Designing a minibinder against a DUF1844 domain-containing protein

The surface this binder covers is mostly helical, a patch of leucines bordered by charged and polar side chains. It belongs to a DUF1844 domain-containing protein from Bacteria candidate phyla, and the sequence used may be just one domain of that protein.

The target sequence is: MAEPPEEAFRITDRRRREDDAPPGRDAAPPTQVPPPPDVLPPPTTSPQPSLVDLFMMLASEAVVALGDAPDPATGQRQRVLPHAAEVIDLLLLLRAKTEGNRTVEESQILDELLYDLQLRYVRATKSAG

The starting binder, 84 residues long, is: DIEKIKAARGGSKDHEKIRLIIYLENFYKQYPGYFSPTDRLLIIVLILLLATSDLTEEELEIIIRVMRRIIERVERIVKKAKKQ

The predicted pose of the binder on its target:
């Protein structure tokens, strides 16, 4: 742990992490010189998560929002259906936008997560308790 | 001509996407520490989708709806914290 701890990954860079990543507005076109491998922060989140990591994190948040797991921040289960729908919608968008850019494994995991989440969502909308 | 119409609409969506990215980045910087882990993740995903994807109008509306809900949640948290 030798990095400056500005508390946020600076080893990899600035402190505080990816929110300090320059806004994408400085995405200058690549220079014609053979540059080092660019650059644009394709791995912009701190530690560089795979697509599966992103899918799993979003799915986990949807499960918490569905009330099917306790919220790690409070330790309590609470159903927040609009939030669950947001996360599921984002996963569906992510599936559409990563089409053709996923491994077979990544695609299988995403499809299974979405199927499970949509089933849970339907169940949650029916649950009166 | 359909292709000219599509290009005009695409240009309008590109301006909207850039505006939304700038807004999200500024909003995220304005309230450090007020984002739940979920809302932080959602912000990152929204910026990723806006920056790297061609979005239909329906898809952009989904993104805007999610943005609005995150903003409302964070502003309520900030408001409570400042009133204490």
């Amino acid at each position: 742990m030798a990095e400056p701890p500005e508390e946020a990954f600076r080893i990899t860079d600035r402190r505080r992490r990816e929110d300090d990543a320059p806004p994408g507005r400085d995405a200058a076109p690549p220079t014609q010189v053979p540059p080092p491998p660019d650059v644009l922060p394709p791995p912009t989140t701190s530690p560089q998560p795979s697509l599966v990591d992103l899918f799993m994190m979003l799915a986990s948040e949807a499960v918490v929002a569905l009330g099917d797991a306790p919220d790690p921040a409070t330790g309590q289960r609470q159903r927040v259906l609009p939030h669950a729908a947001e996360v599921i919608d984002l996963l569906l968008l992510l599936r559409a936008k990563t089409e053709g850019n996923r491994t077979v494994e990544e695609s299988q995991i995403l499809d299974e997560l979405l199927y499970d989440l949509q089933l849970r969502y339907v169940r949650a909308t029916k649950s009166a308790g | 001509d359909i292709e000219k119409i599509k290009a005009a609409r695409g240009g309008s969506k590109d301006h909207e996407k850039i505006r939304l990215i700038i807004y999200l980045e500024n909003f995220y910087k304005q309230y450090p520490g007020y984002f739940s882990p979920t809302d932080r993740l959602l912000i990152i995903v929204l910026i990723l989708l806006l920056a790297t994807s061609d979005l239909t109008e329906e898809e952009l509306e989904i993104i805007i709806r999610v943005m609005r809900r995150i903003i409302e949640r964070v502003e309520r948290i900030v408001k409570k914290a400042k009133k204490q």

Every structure here is computed, and every effect on binding comes from calculation rather than experiment.

At the start, the binder's second helix lays L41, L42, V45, L46 and L49 across target L54, M57, L58, L90, L93 and L94. The following loop meets target K97. From the third helix, binder E59 forms a salt bridge with that lysine, while binder R65, R69 and R73 reach target D89, E86 and H83. Each mutant is made from, and compared with, the best design so far, called the template. Edits always refer to the binder, and target residues are labelled as such.

Introducing L42->F, L46->F and E59->S is predicted to lower binding. In the template, the two leucines rest on target L58 and L90, and E59 touches target L93 while pairing with K97. The mutant cannot be placed reliably, so its contacts are unknown. The rings may crowd the interface, and serine cannot keep the salt bridge, but these effects cannot be separated.

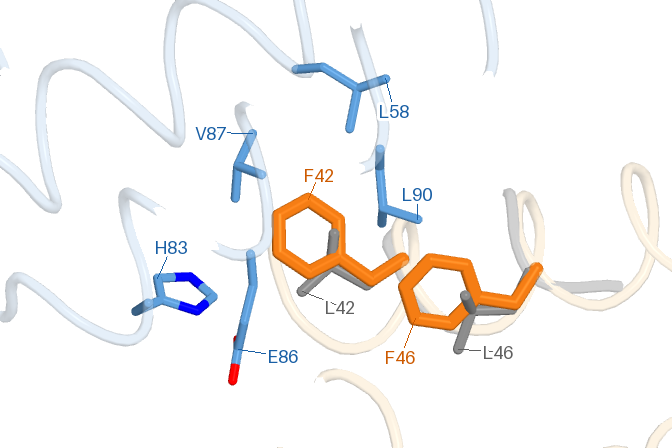
L42->F and L46->F are overlaid on the earlier pose near target L58 and L90, with old side chains gray, new ones orange and target residues blue. These views use one predicted model apiece and draw its polar contacts as dashes; the description keeps to bonds found in a majority of the models.

The binder is next modified through L55->E and E59->Q, and its computed affinity falls. Loop residue L55 only grazes target K97 in the template. Again no dependable pose emerges. Glutamine keeps roughly the shape of E59 without its charge, and a new acid in the loop may be a poor substitute.

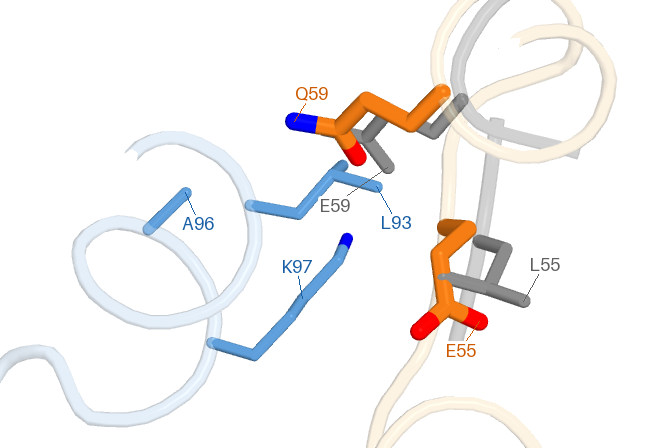
L55->E and E59->Q are overlaid on the earlier pose near target L93 and K97.

Given L48->F, E59->Y and I62->Y, the model expects diminished binding. L48 has no stable partner in the template, while I62 lies against target D89. The mutant's placement is uncertain. Losing the E59 salt bridge is one possible cause, and fitting two tyrosines along the third helix is another.

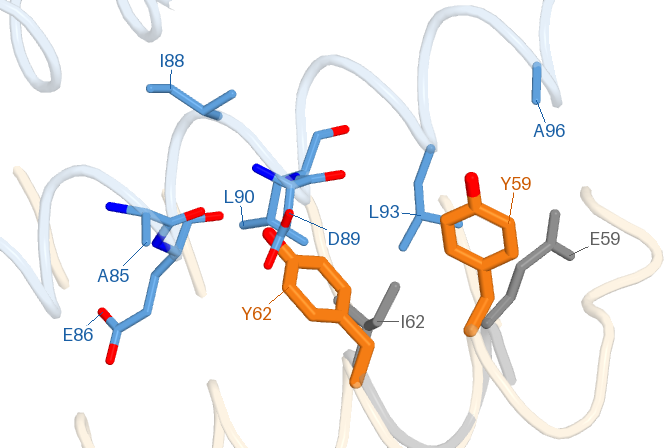
E59->Y and I62->Y are overlaid on the earlier pose near target D89 and L93.

Introducing L48->F and A51->E should raise binding, by the model's estimate. Neither second-helix position touched the target consistently before. Now F48 reaches target L94, E51 remains out of contact, and binder R69 gains a hydrogen bond to target H83. A larger ring extending the hydrophobic contact is the likeliest explanation, although the edits are not tested separately. This mutant becomes the template.

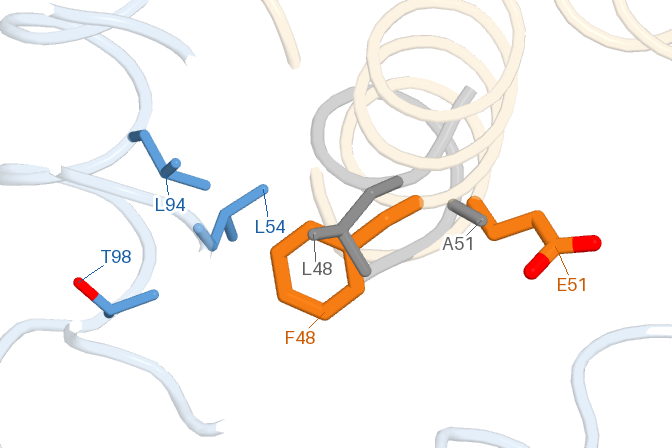
L48->F and A51->E are shown with target L54, L94 and T98.

With T38->G, predicted affinity rises. The threonine, early in the second helix, sat against target E61, which glycine hardly reaches. Binder V45 gains contact with target L58 and binder R73 forms a salt bridge with target E86, though contacts with target L54, D89 and L93 are lost elsewhere. Removing the side chain may let the helix settle more comfortably. The edit is kept.

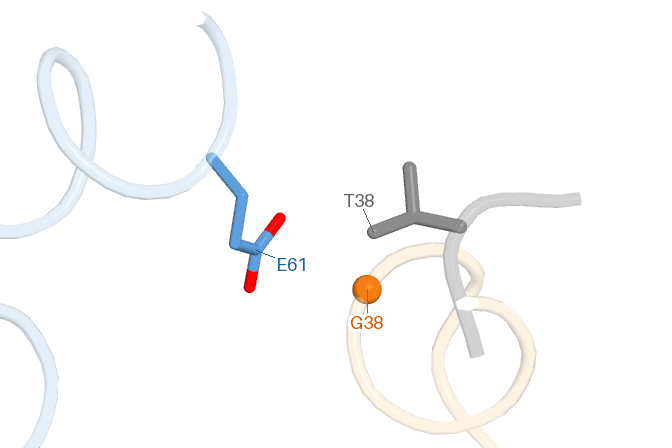
T38->G is shown beside target E61.

Given P37->Y, the model expects essentially unaltered binding. The proline made no lasting contact, whereas the tyrosine lies against target M57. However, the binder shifts and its I63 leaves target L93, so gain and loss may cancel. The template keeps its proline.

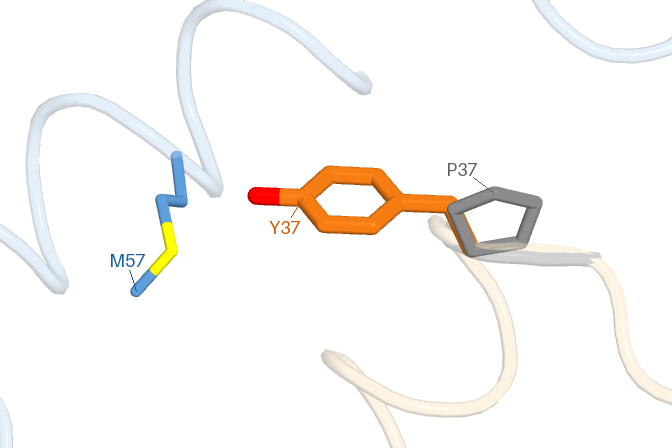
P37->Y is shown with target M57, the old binder overlaid on the new pose.

Introducing L55->M, E59->M and R65->W is predicted to lower binding sharply. L55 and R65 only brush target K97 and D89, respectively, in the template, and the mutant has no trustworthy pose. Every mutant that replaces E59 has now fared poorly, which suggests that its bridge to target K97 matters, although each carries other edits too.

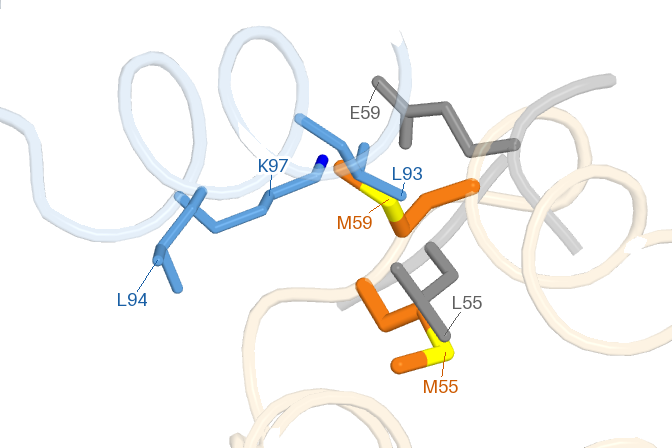
L55->M and E59->M are overlaid on the earlier pose near target L93, L94 and K97.

When the binder is modified through L42->A and L46->M, its modelled affinity falls. In this template L42 contacts target H83 and L46 contacts target L90. Both replacements merely skim target L90, and binder V45 loses its hold on that residue as well. Alanine is short and methionine flexible, so together they probably fill this space less well than the leucines.

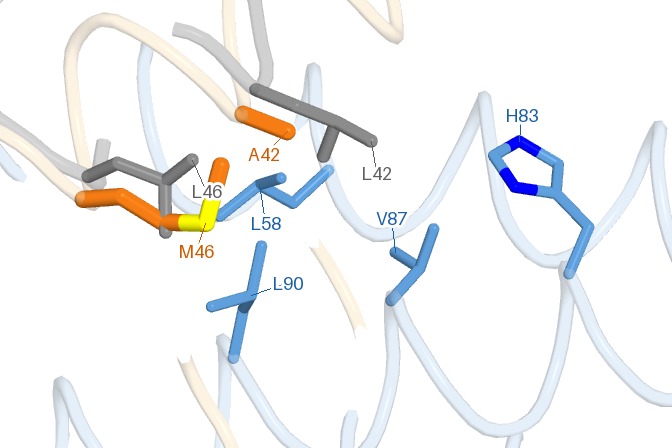
L42->A and L46->M are shown with target L58, H83, V87 and L90.

Given V45->F, the model expects diminished binding. The valine sits mid-helix against target L58 and L90, while the ring reaches target L51, L54 and L94 instead. The binder shifts, making some new contacts but pulling its F48 off target L94 and its L49 off target L93. A bulky residue at the centre seems to find partners at its neighbours' expense.

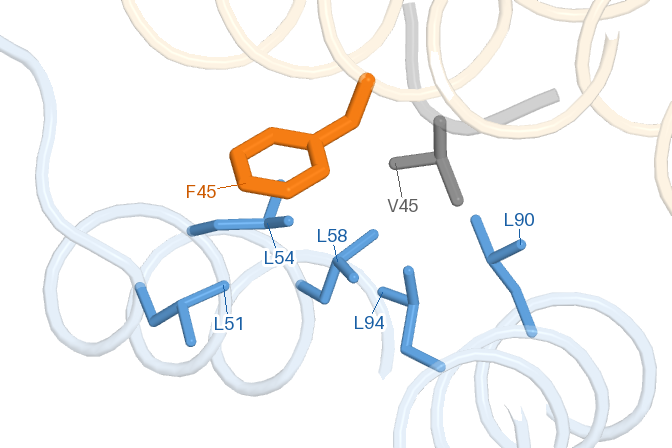
V45->F is shown among target L51, L54, L58, L90 and L94.

Introducing V45->A and F48->L lowers predicted binding. Both side chains shrink, and their packing against target L58, L90 and L94 gives way to glancing contacts with target L54, L58 and L94. The pose moves, and binder I62 picks up target L93. The result fits a useful role for the F48 ring, but either edit could be responsible.

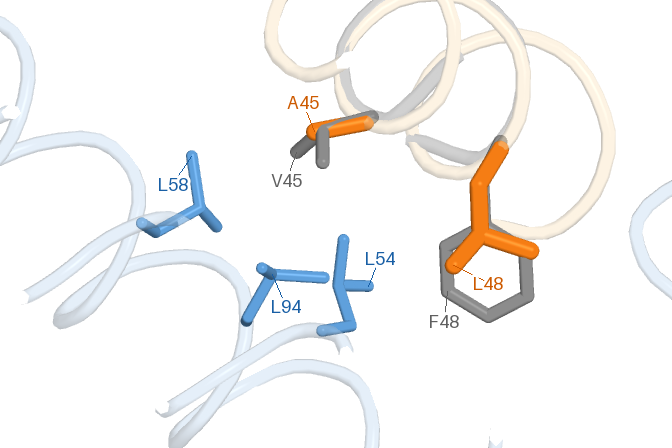
V45->A and F48->L are shown with target L54, L58 and L94, the old binder overlaid on the new pose.

Through S53->V the loop is modified, and computed affinity falls. Valine touches target K97 just as serine did, but binder L49 loses contact with that lysine. A branched, nonpolar side chain may disturb how the loop and the end of the helix fit around it.

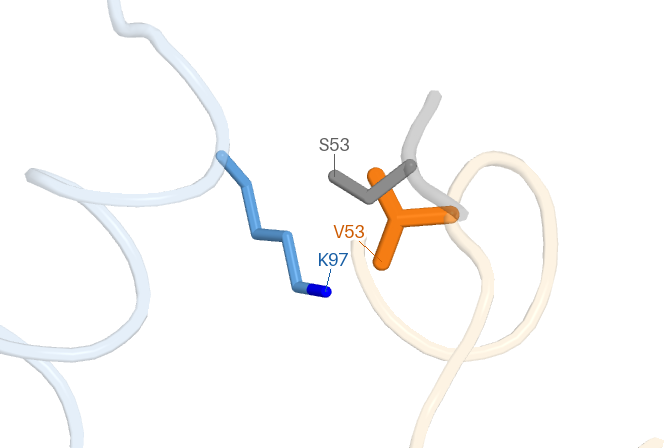
S53->V is shown beside target K97.

Given G38->L, the model expects diminished binding. Leucine restores packing against target E61, but the binder moves. Although its I62 regains target D89, its L41 leaves target L58 and its R73 loses the bridge to target E86. Glycine has now outperformed both threonine and leucine, suggesting that this spot has little room for a side chain.

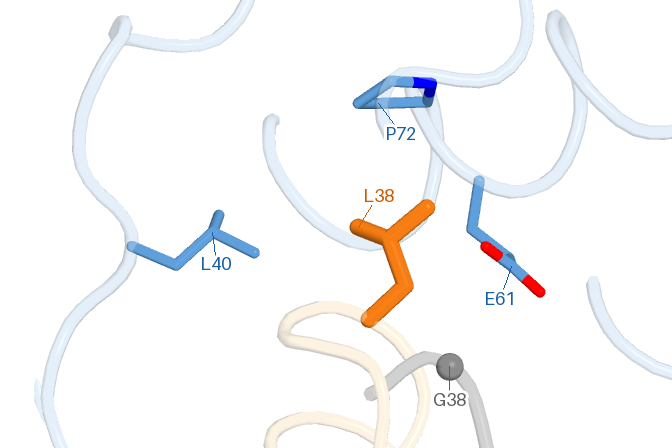
G38->L is shown with target L40, E61 and P72.

Introducing L41->G, I44->F and R69->Y is expected to raise binding. Glycine gives up most of the leucine's contact with target M57 and L58, while F44 lightly touches target P49 and L54, where isoleucine had no steady partner. Y69 trades the arginine's salt bridge with target E86 for packing against target H83. The binder repositions, bringing its L42 to target E61 and its R65 to target E86, which binder R73 releases. The new seating may explain the gain, but no single edit can claim it. All three enter the template.

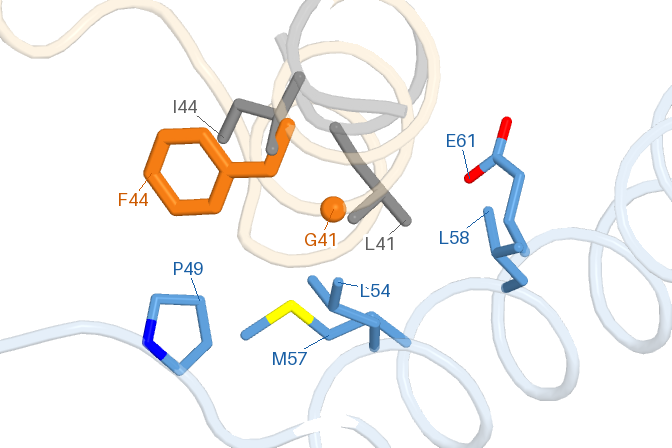
L41->G and I44->F are shown with target P49, L54, M57, L58 and E61.

After I62->V and R73->P, predicted affinity holds steady. Valine keeps the isoleucine's contact with target D89 and adds target L90 as the pose shifts. Proline abandons the salt bridge that R73 now makes with target E61. Either that bridge contributes little or the new packing offsets its loss. Neither edit is retained.

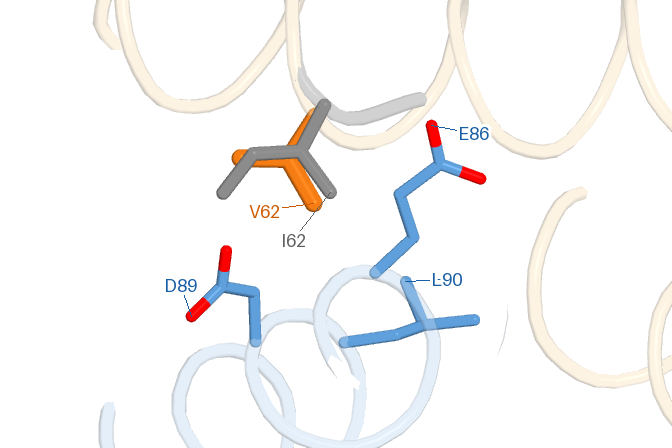
I62->V is shown with target E86, D89 and L90, the old binder overlaid on the new pose.

Given P32->S, the model expects improved binding. This first-helix position has no consistent contact with the target as either residue. The pose changes, but the contacts do not explain the gain. Serine is carried forward.

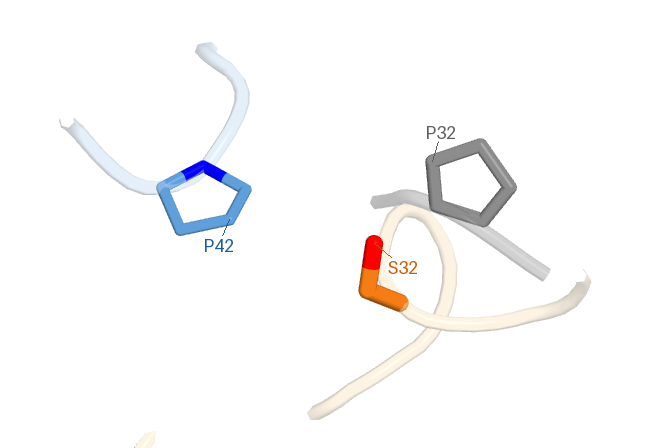
P32->S is shown with target P42, the old binder overlaid on the new pose.

Introducing P37->Y and L55->F raises modelled binding. Y37 lies against target M57 and S60, which proline did not engage. F55 turns the leucine's slight touch on target L93 and K97 into real packing, though binder L49 lets go of target L90. A ring suits both a leucine and the nonpolar stem of a lysine. P37->Y alone was neutral earlier, which points toward F55, but the template has changed since then. Both edits are kept.

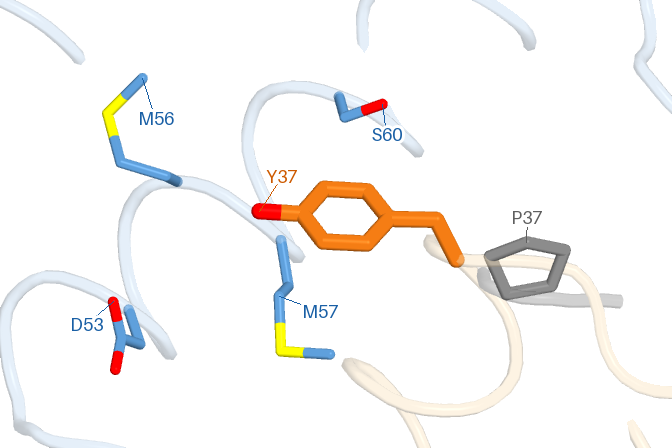
P37->Y is shown with target D53, M56, M57 and S60.

The binder is modified through Y69->N, and its predicted affinity falls. Asparagine hydrogen-bonds to target E86 but gives up the tyrosine's packing on target H83. Binder L42 gains target V87, while binder Y37, F55 and I62 lose target S60, L93 and D89, respectively. The ring against histidine appears to be worth more than the new hydrogen bond, perhaps because it steadies the whole pose.

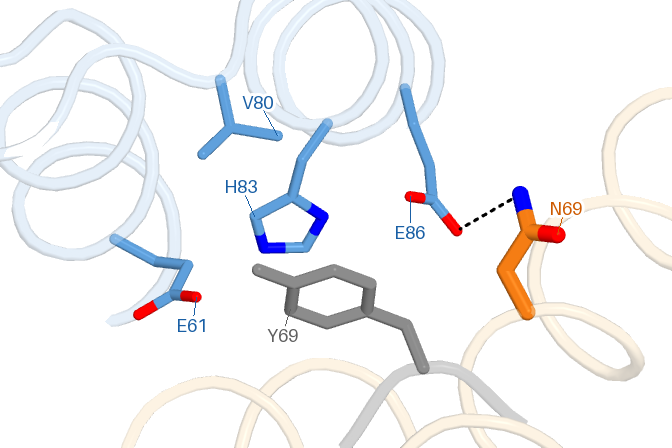
Y69->N is shown with target E61, V80, H83 and E86.

Given K29->R, Q30->E and V45->A, the model expects roughly unaltered binding. The two first-helix positions stay clear of the target. Alanine keeps target L58 and L90 but loses the valine's reach to target L54 and L94, and binder L46 and V66 slip off target L90 and E86. Alanine thus seems tolerable in this setting, unless the other edits mask a cost. The template stands.

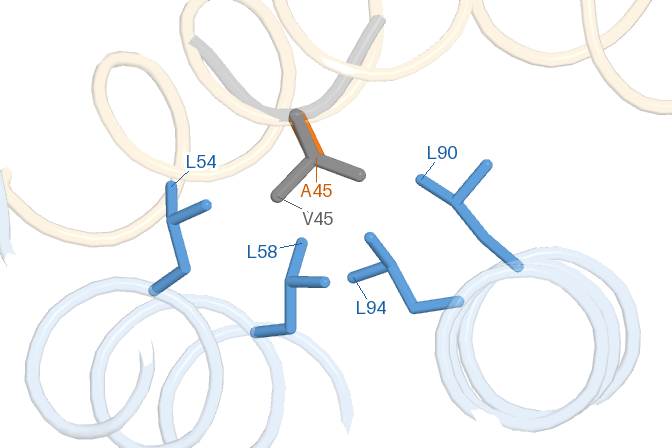
V45->A is shown among target L54, L58, L90 and L94.

The best design overall carries P32->S, P37->Y, T38->G, L41->G, I44->F, L48->F, A51->E, L55->F and R69->Y. It is predicted to bind far better than the starting design, with a confidently modelled interface.

Its sequence is: DIEKIKAARGGSKDHEKIRLIIYLENFYKQYSGYFSYGDRGLIFVLIFLLETSDFTEEELEIIIRVMRYIIERVERIVKKAKKQ

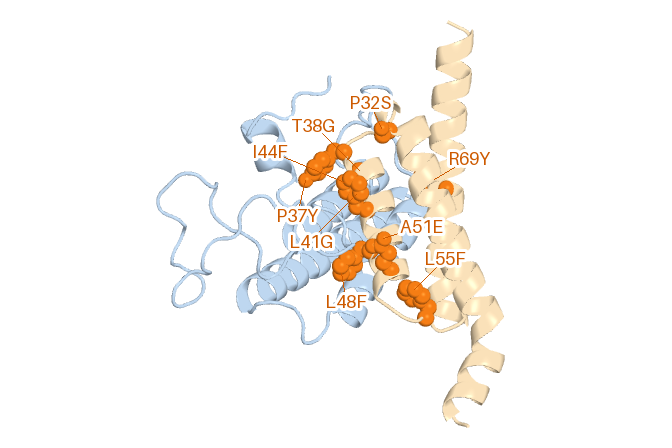
The final complex has the target in pale blue and the binder in pale orange, with side chains that differ from the start as orange spheres.

For this target, the predictions favor modest aliphatic side chains at the centre of the interface, with binder V45, L46 and L49 covering target L54, L58, L90, L93 and L94, and binder I62, I63 and V66 supporting them from the third helix. Aromatic rings suit the rim: binder Y37 and F44 near target M57, F48 on target L94 and T98, F55 on target L93 and K97, and Y69 on target H83. Of these, only Y69 is supported by a single-edit comparison. Around target K97, the favored arrangement keeps binder S53, the backbone hydrogen bond from binder D54 and the negative charge of binder E59.

The predictions also favor glycine at binder position 38, beside target E61, and serine over proline at 32. They argue against a ring at 45, threonine or leucine at 38, valine at 53, and replacing L42 and L46 together, and less directly against removing the acid at 59. Binder D39 still lies close to the like-charged target E61, a possible repulsion that no mutant tests.